# Mutating an antibody Fv against a bacterial CoA-binding domain-containing protein

The target is a bacterial CoA-binding domain-containing protein, or one domain of it: MIKKENRIVVLGASANPERYSNQAVARLMEKGYDVIPVNPGRPIVHGLPCLAALSDIRDPVDTVTLYVNPEISNKAAEALCALQPRRVIFNPGSENKELEIKLIKQGINTVTACTLVMLRTGQF

The starting Fv, with VH and VL each numbered sequentially: VH: QVQLVQSGAEVKKPGASVKVSCKASGYTFTLRAINWVRQAPGQGLEWMGWIVSKYDETNYAQKVQGRVTMTADTSTSTAYMDLRSLRSDDTAVYYCARRGRVRGSNVLAVWGQGTTVTVSS VL: DIVMTQTPLSLSVTPGQPASISCKSSQSVVYLFYNTGLYWYLQKPGQPPQLLIYKVSNRASGVPDRFSGSGSGTDFTLKISRVEAEDVGIYYCMQDRDGLYTFGQGTKVEIK

In silico complex, binder last:
Amino acid sequence: MIKKENRIVVLGASANPERYSNQAVARLMEKGYDVIPVNPGRPIVHGLPCLAALSDIRDPVDTVTLYVNPEISNKAAEALCALQPRRVIFNPGSENKELEIKLIKQGINTVTACTLVMLRTGQF
Amino acid sequence: QVQLVQSGAEVKKPGASVKVSCKASGYTFTLRAINWVRQAPGQGLEWMGWIVSKYDETNYAQKVQGRVTMTADTSTSTAYMDLRSLRSDDTAVYYCARRGRVRGSNVLAVWGQGTTVTVSS
Amino acid sequence: DIVMTQTPLSLSVTPGQPASISCKSSQSVVYLFYNTGLYWYLQKPGQPPQLLIYKVSNRASGVPDRFSGSGSGTDFTLKISRVEAEDVGIYYCMQDRDGLYTFGQGTKVEIK
Repeated sequence: MIKKENRIVVLGASANPERYSNQAVARLMEKGYDVIPVNPGRPIVHGLPCLAALSDIRDPVDTVTLYVNPEISNKAAEALCALQPRRVIFNPGSENKELEIKLIKQGINTVTACTLVMLRTGQF
Repeated sequence: QVQLVQSGAEVKKPGASVKVSCKASGYTFTLRAINWVRQAPGQGLEWMGWIVSKYDETNYAQKVQGRVTMTADTSTSTAYMDLRSLRSDDTAVYYCARRGRVRGSNVLAVWGQGTTVTVSS
Repeated sequence: DIVMTQTPLSLSVTPGQPASISCKSSQSVVYLFYNTGLYWYLQKPGQPPQLLIYKVSNRASGVPDRFSGSGSGTDFTLKISRVEAEDVGIYYCMQDRDGLYTFGQGTKVEIK
């Protein structure tokens, strides 16, 4: 399969509708993206079953948007780099300098921004 | 188009310093490390180090540690390599290079045109 | 530091004949998140290096299929099935250990 610009990973997707990661899954689906939610607990988020880990993803992805703290994203760093997305988004509270330096060295684009704002403003 | 355009040739005496520039265009400068690689006449390629301009993070090859400083000016999208205490064996073509995306892989594929530095008495 | 050793250092080839270049690393070049970080470059006279093969065996865009890469662990080979005049230059293998690049000495390919 040729890499699709429409495939978006939400790391730290939550079943709790008050969480921004839950709302991000909904808004990405509304905009017509192919959304892959990832959460070790494997909840169902807006009808999509979560994968347990980034390493379970078999298809090329365009963007990984992060909703996890640095402790969690550091543990996922190798899988994230192996996935080789075009872009990784650090949402508020997920900023991780150590990981971002690794991504920049790897040539993976980094963005520090709120995904929901990017979607609302047409900047996603 | 992604481009790396380097400063012109330099002739220096032993003991002097040289500062080579690498102006980047066609991409967001802070999103990629800039690598420096040199090639002495008739010799192979030697990696010298990289800079991540967003955080001013650098890593230098052991052979040039202590004599090289890599910097960047994000307002002009320009990386610099400053090599001090020049010796005749620093005579080389100096390249800047960065990773480019090739069929979903990020490989060292974008190179500047090279800057010839000649160190002679 | 990983040392990359190329053999031979020089090849003189009759046009249309095959060529083979060996590259050996002092350590495995299989890295945690990259599979095998082994690359081949061609540097034509007066030009910067150009990517030829990435990740052992994948041809870069525009590279003819007469070029093939193979190998694993510490032993790697670049083959040119039929050498043409445009293939003249210096071939380098390179390893990429998390952005700490090491090149082989180069193999100069000339036409007889």

All structures and effects on binding described here are computed estimates, untested by experiment.

## VH leucine 31 to aspartate and VH valine 52 to isoleucine

This candidate comes out behind the starting sequence in the prediction. In CDR-H1, VH Leu31 rests against target Thr110, whereas the shorter, charged aspartate only grazes Ile104 and Asn109. In CDR-H2, isoleucine extends the valine's contact with target Ile104 to Ile101 and Lys105, but VH Lys54 stops packing against target Glu100. Either mutation could be responsible, and the starting design remains the parent sequence.

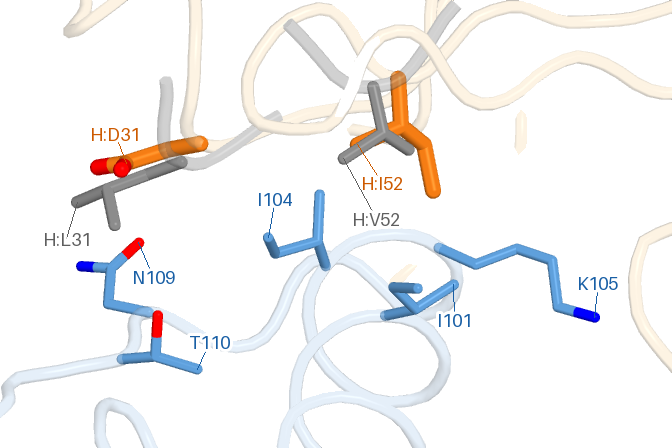
VH leucine 31 to aspartate and valine 52 to isoleucine, with old side chains gray, new ones orange, and target residues, including Ile104 and Thr110, blue. Only one of the repeated predictions is pictured each time, with dashes for its possible hydrogen bonds; the text goes by what most predictions agree on, which may be fewer bonds.

## VH tyrosine 55 to glutamate and VH arginine 99 to tyrosine

The calculation strongly disfavors this pair. VH Tyr55, in CDR-H2, lies against target Lys97, Glu100 and Ile101 and hydrogen-bonds to Glu100. VH Arg99, in CDR-H3, bonds to the backbone of target Lys105 and touches Gln106. The candidate cannot be placed reliably on the target, so its contacts are unknown. Glutamate might be repelled by target Glu100, and tyrosine may be too rigid to replace arginine.

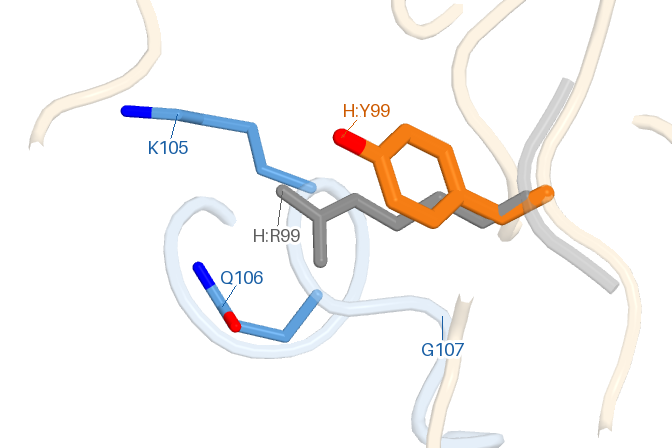
VH arginine 99 to tyrosine, overlaid on the parent's pose beside target Lys105, Gln106 and Gly107.

## VH serine 105 to glycine and VL phenylalanine 33 to isoleucine

These mutations are predicted to be tolerated, without benefit. Glycine in CDR-H3, like the serine, only brushes target Gln84. In CDR-L1, the smaller isoleucine keeps the phenylalanine's contact with target Glu78 but gives up Ala82, while VH Arg101 stops packing against target Arg86. Those lost contacts appear dispensable here. The parent sequence is unchanged.

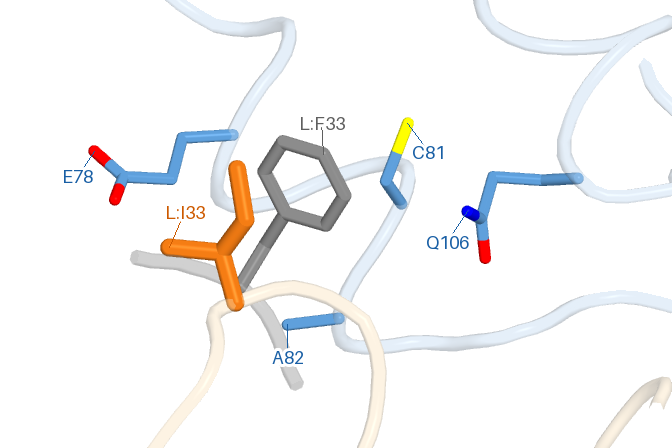
VL phenylalanine 33 to isoleucine, near target Glu78 and Ala82.

## VH arginine 99 to asparagine and VH glycine 104 to asparagine

The prediction puts this CDR-H3 candidate about level with the parent sequence, and it is not adopted. VH Asn99 loses the arginine's packing against target Gln106 but bonds to the backbone of Ile104 as well as Lys105. VH Asn104 bonds to target Lys4, where glycine merely skimmed Gln84. Among other shifts, VH Arg101 gains a hydrogen bond to target Gln84 and VH Asn106 loses one, so gains and losses plausibly cancel.

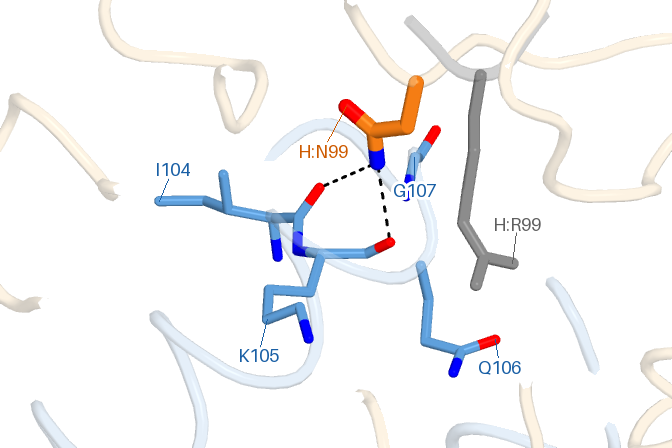
VH arginine 99 to asparagine, with target Ile104 through Gly107.

## VH arginine 99 to lysine and VL glycine 99 to glutamate

The result is a better predicted binder, which becomes the parent sequence. Lysine keeps the arginine's contact with target Gln106 but loses its bond to the Lys105 backbone. In CDR-L3, where glycine made no lasting contact, glutamate lies against target Lys105 and Gln106 and hydrogen-bonds to the latter. Neighboring VL Asp98 gives up its bonds to those residues, and VH Glu57 gains a salt bridge to target Lys97. The new acid may be better placed beside target Lys105, although neither mutation is tested alone.

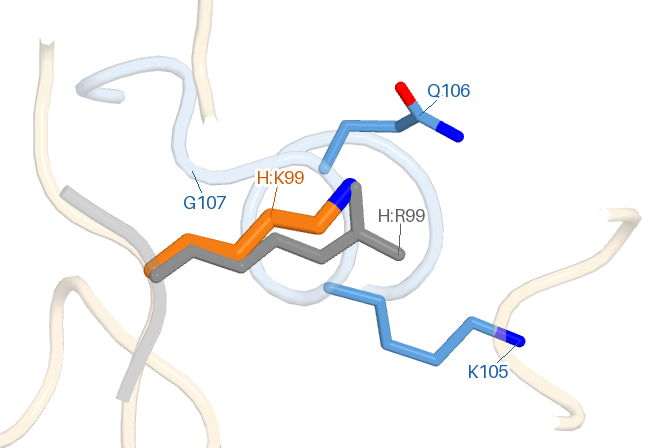
VH arginine 99 to lysine, beside target Lys105, Gln106 and Gly107.

## VH arginine 32 to proline and VL lysine 55 to arginine

This candidate is expected to be a much weaker binder than the new parent sequence. In CDR-H1, VH Arg32 lies against target Gly107 and hydrogen-bonds to its backbone and to Asn109. Proline cannot donate hydrogen bonds and scarcely reaches target Ile104. The new arginine in CDR-L2 meets target Gln84 more closely than lysine did, but apparently cannot compensate.

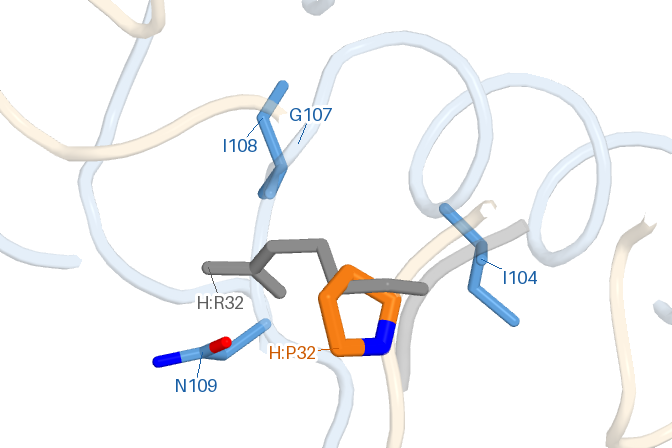
VH arginine 32 to proline, near target Ile104, Gly107 and Asn109.

## VH threonine 30 to arginine and VH tyrosine 55 to serine

Together, these mutations are predicted to be severely damaging. VH Thr30, in CDR-H1, has only a glancing contact with target Ile104, while VH Tyr55 covers the helix at target Lys97, Glu100 and Ile101. No dependable model of the new complex emerges. Serine is probably too short to replace the ring, though the added arginine could also interfere.

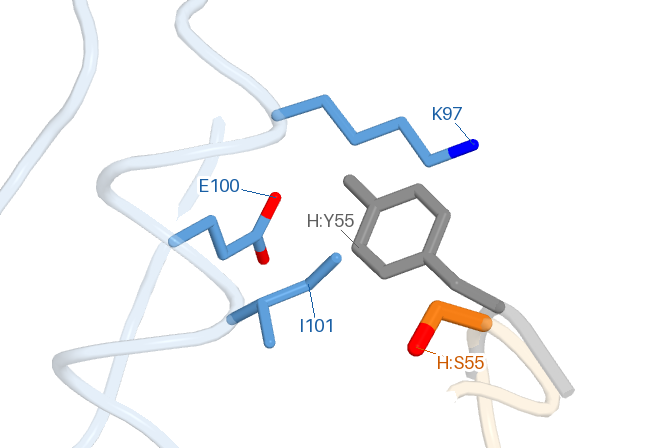
VH tyrosine 55 to serine, superimposed on the parent's pose with target Lys97, Glu100 and Ile101.

## VH alanine 33 to aspartate and VH tryptophan 50 to isoleucine

The calculation disfavors this candidate. VH Ala33 in CDR-H1 and VH Trp50 in CDR-H2 both sit against target Lys105. Isoleucine preserves that contact, but aspartate hardly touches the lysine and forms no salt bridge. VL Glu99 also loses its bond to target Gln106. Much of a lysine side chain is hydrocarbon, so the original nonpolar pair may suit it better.

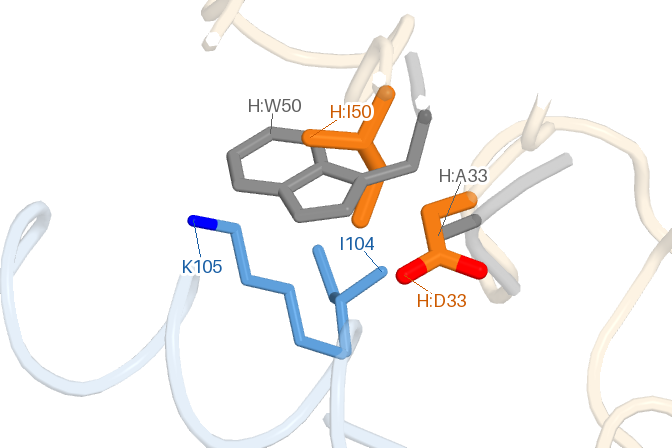
VH alanine 33 to aspartate and tryptophan 50 to isoleucine, with target Ile104 and Lys105.

## VH arginine 32 to phenylalanine and VL glutamate 99 to glycine

This pair falls far behind in the prediction. Phenylalanine loses the arginine's bonds to target Gly107 and Asn109 and only grazes Ile104. Restoring glycine in VL removes the packing against target Lys105 and Gln106 and the bond to Gln106. Both losses may matter, and the echo of the proline candidate suggests that VH position 32 needs long-reaching hydrogen-bond donors.

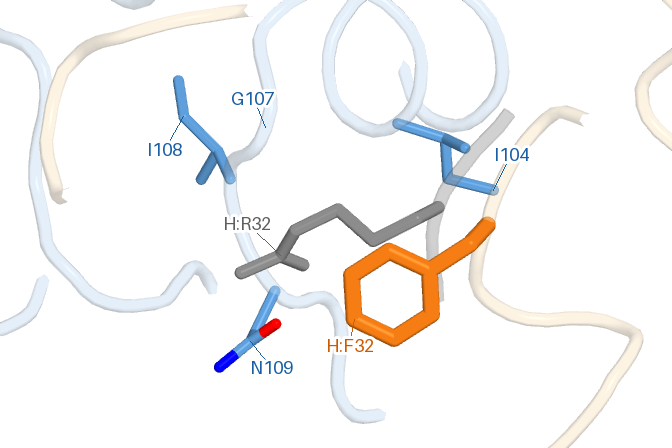
VH arginine 32 to phenylalanine, near target Ile104, Gly107 and Asn109.

## VH leucine 31 to lysine and VH lysine 99 to leucine

A far poorer predicted binder results. VH Lys31 trades the leucine's packing against target Asn109 and Thr110 for a bond to the Thr110 backbone. VH Leu99 leaves target Gln106 and finds no consistent partner. Elsewhere, VH Arg101 loses its bond to the backbone of target Gln84, and VH Arg103 approaches the like-charged target Lys4. The new bond seems insufficient to offset these disturbances.

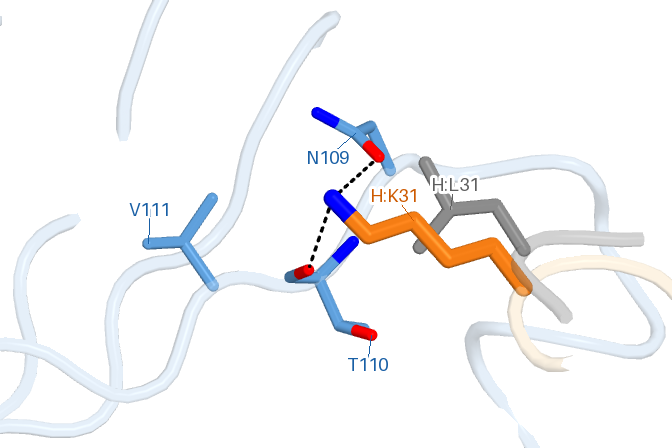
VH leucine 31 to lysine, beside target Asn109, Thr110 and Val111.

## VH serine 105 to threonine and VL glycine 37 to valine

This combination is predicted to be advantageous, and both mutations enter the parent sequence. Their own contacts do not explain why: threonine, like serine, just brushes target Gln84, and neither glycine nor valine in CDR-L1 engages the target steadily. However, VH Asn106 gains a bond to the backbone of target Gly107, and VL Leu32 settles against target Cys81 and Ala82, although VH Glu57 loses its salt bridge. The β-branched side chains may help by shaping their loops.

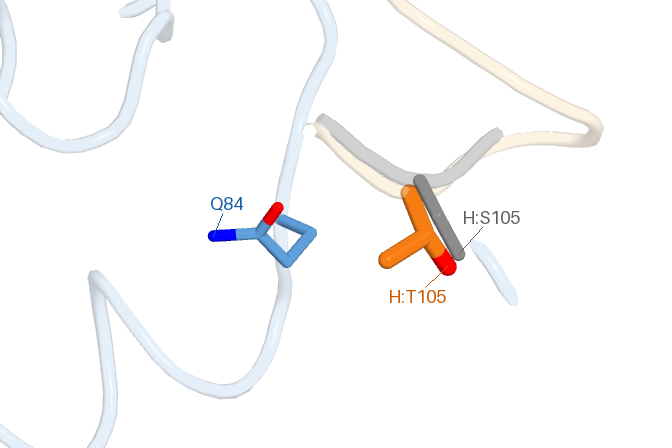
VH serine 105 to threonine, with target Gln84.

## VH leucine 31 to lysine and VL asparagine 35 to arginine

Against the updated parent sequence, this candidate is expected to be a weaker binder. Lysine, like leucine in this parent, only skims the target around Asn109 and Thr110. In CDR-L1, arginine adds faint contacts with target Gln84 and Gln106 to the asparagine's faint contact with Ala82. The recently gained contacts of VH Asn106 and VL Leu32 disappear, which may account for the decline.

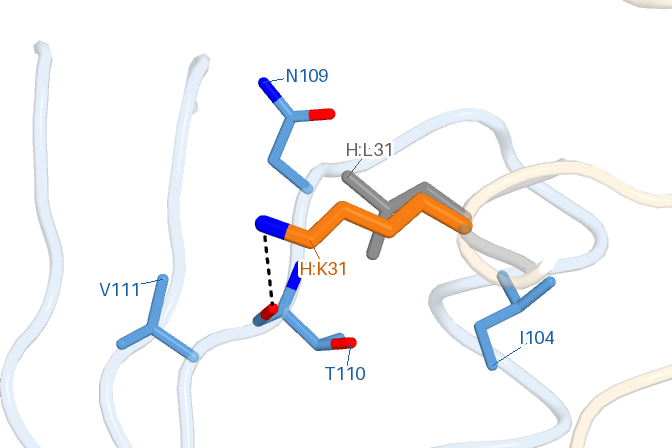
VH leucine 31 to lysine, near target Ile104, Asn109, Thr110 and Val111.

## VL tyrosine 31 to isoleucine and VL asparagine 35 to arginine

The calculation is roughly indifferent to this CDR-L1 pair, so the parent sequence stands. Both original residues are at the fringe of the interface. Isoleucine now meets target Ala82, and arginine bonds to that residue's backbone while resting against it and Gln84. Meanwhile, VL Leu32 shifts from target Cys81 and Ala82 to Ala79. The loop seems to rearrange its contacts without net benefit.

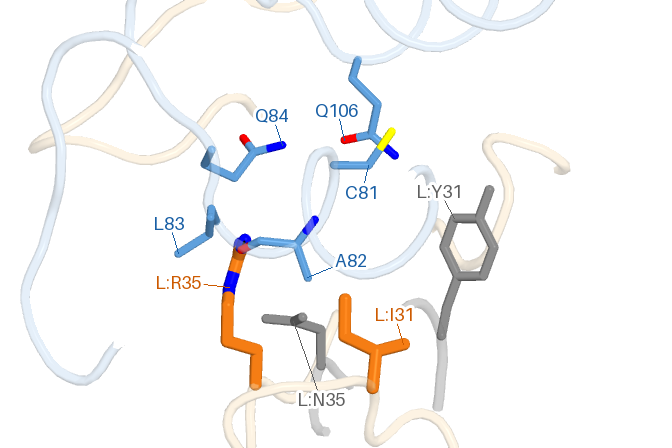
VL tyrosine 31 to isoleucine and asparagine 35 to arginine, with target Cys81 through Gln84 and Gln106.

## VH valine 52 to isoleucine and VL asparagine 35 to arginine

Here the candidate comes out behind in the prediction. Isoleucine adds target Ile101 to the valine's contacts with Ile104 and Lys105. Arginine reaches beyond the asparagine to touch target Gln84 and bond to Gln106. Yet VH Asn106 loses its bond to the backbone of target Gly107, suggesting that the larger side chains disturb the fit elsewhere.

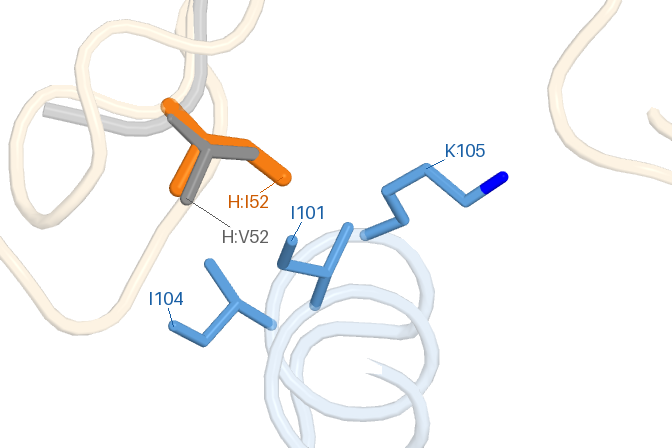
VH valine 52 to isoleucine, beside target Ile101, Ile104 and Lys105.

## VH valine 107 to alanine and VL asparagine 35 to arginine

These mutations are heavily disfavored by the calculation. Neither valine nor alanine at this CDR-H3 position holds a target contact, and the arginine again bonds to target Gln106. VH Arg101, however, loses its hold on target Gln84, Pro85 and Arg86. Since VL Arg35 is tolerated in another pairing, one reasonable inference is that VH Val107 supports the shape of CDR-H3.

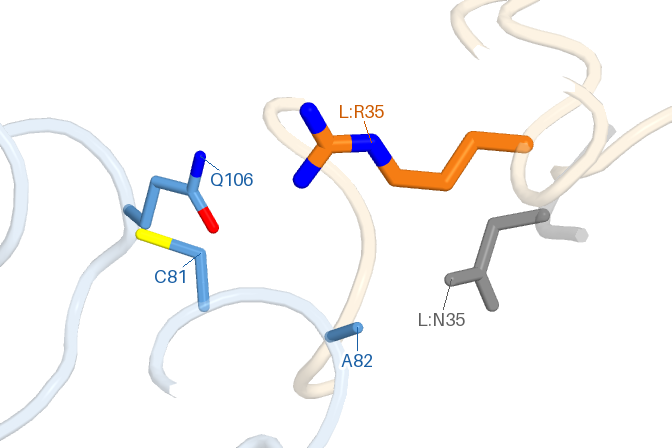
VL asparagine 35 to arginine, near target Cys81, Ala82 and Gln106.

## VH arginine 101 to tyrosine and VL leucine 32 to histidine

The expected result is a much weaker binder. Tyrosine replaces the arginine's like-charge approach to target Lys4 with a hydrogen bond and still touches Arg86, but forfeits the backbone bonds to Gln84 and Pro85. The more polar histidine keeps the leucine's contact with target Glu78 while losing Cys81 and Ala82. VL Glu99 also loses a salt bridge to target Lys105. These losses appear to outweigh any relief of repulsion.

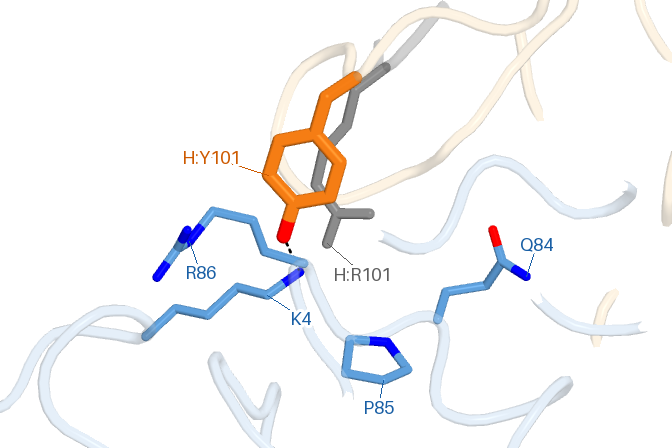
VH arginine 101 to tyrosine, with target Lys4, Gln84, Pro85 and Arg86.

## VH leucine 31 to serine and VH valine 52 to methionine

This candidate is a much poorer predicted binder. Serine loses the leucine's light touch on target Thr110, while methionine, like isoleucine before it, adds contact with Ile101. VH Asn106 loses its bonds to the backbone of target Gln106 and Gly107, and VL Leu32 leaves target Ala82. Extra bulk at VH position 52 may displace the target, though a cost from serine cannot be excluded.

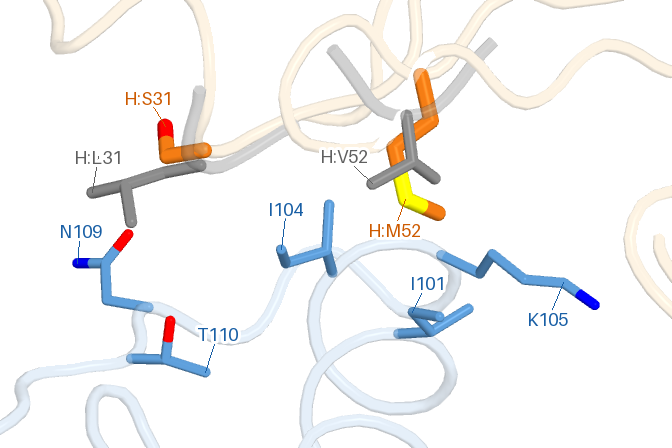
VH leucine 31 to serine and valine 52 to methionine, near target Ile101, Ile104, Lys105 and Thr110.

## The resulting design and the target's preferences

The best design carries VH arginine 99 to lysine, VH serine 105 to threonine, VL glycine 37 to valine and VL glycine 99 to glutamate. It is a far better predicted binder than the starting Fv, and its interface is modeled with confidence.

Its sequence is: VH: QVQLVQSGAEVKKPGASVKVSCKASGYTFTLRAINWVRQAPGQGLEWMGWIVSKYDETNYAQKVQGRVTMTADTSTSTAYMDLRSLRSDDTAVYYCARKGRVRGTNVLAVWGQGTTVTVSS VL: DIVMTQTPLSLSVTPGQPASISCKSSQSVVYLFYNTVLYWYLQKPGQPPQLLIYKVSNRASGVPDRFSGSGSGTDFTLKISRVEAEDVGIYYCMQDRDELYTFGQGTKVEIK

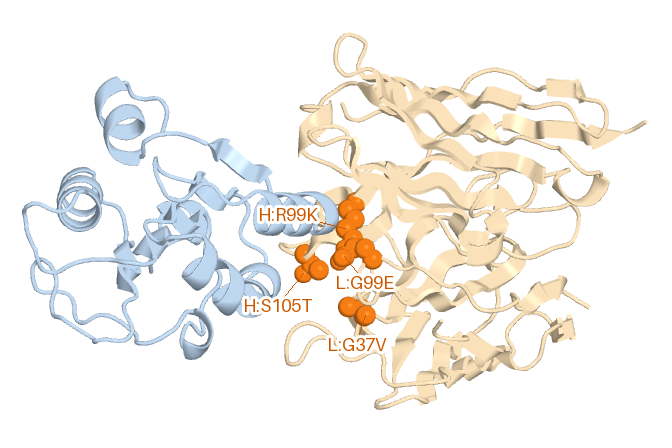
The whole final complex, with the target pale blue, the binder pale orange and the mutated side chains as orange spheres.

Along the target helix from Lys97 to Gln106, the predictions favor nonpolar packing edged by complementary charges. VH Ala33, Trp50, Val52 and Tyr55 supply the packing. VH Lys54 pairs with target Glu100, and VL Glu99 with target Lys105, while the long, polar VH Lys99 rests against target Gln106.

At the target's loops, they favor side chains that donate hydrogen bonds to exposed backbone: VH Arg32 to target Gly107, VH Arg101 to target Gln84 and Pro85, and VH Asn106 to target Gln106 and Gly107. Hydrophobic residues at VL positions 32 and 33 suit the target helix from Glu78 to Ala82, and β-branched VH Thr105, VH Val107 and VL Val37 may support the binding loops.

Because the mutations come in pairs, individual blame remains an inference. With that caution, the predictions favor keeping VH Leu31 and avoiding a larger residue at VH position 52, an acid at VH position 33, leucine or tyrosine at VH position 99, and any loss of the VH Tyr55 ring or the backbone-binding arginines.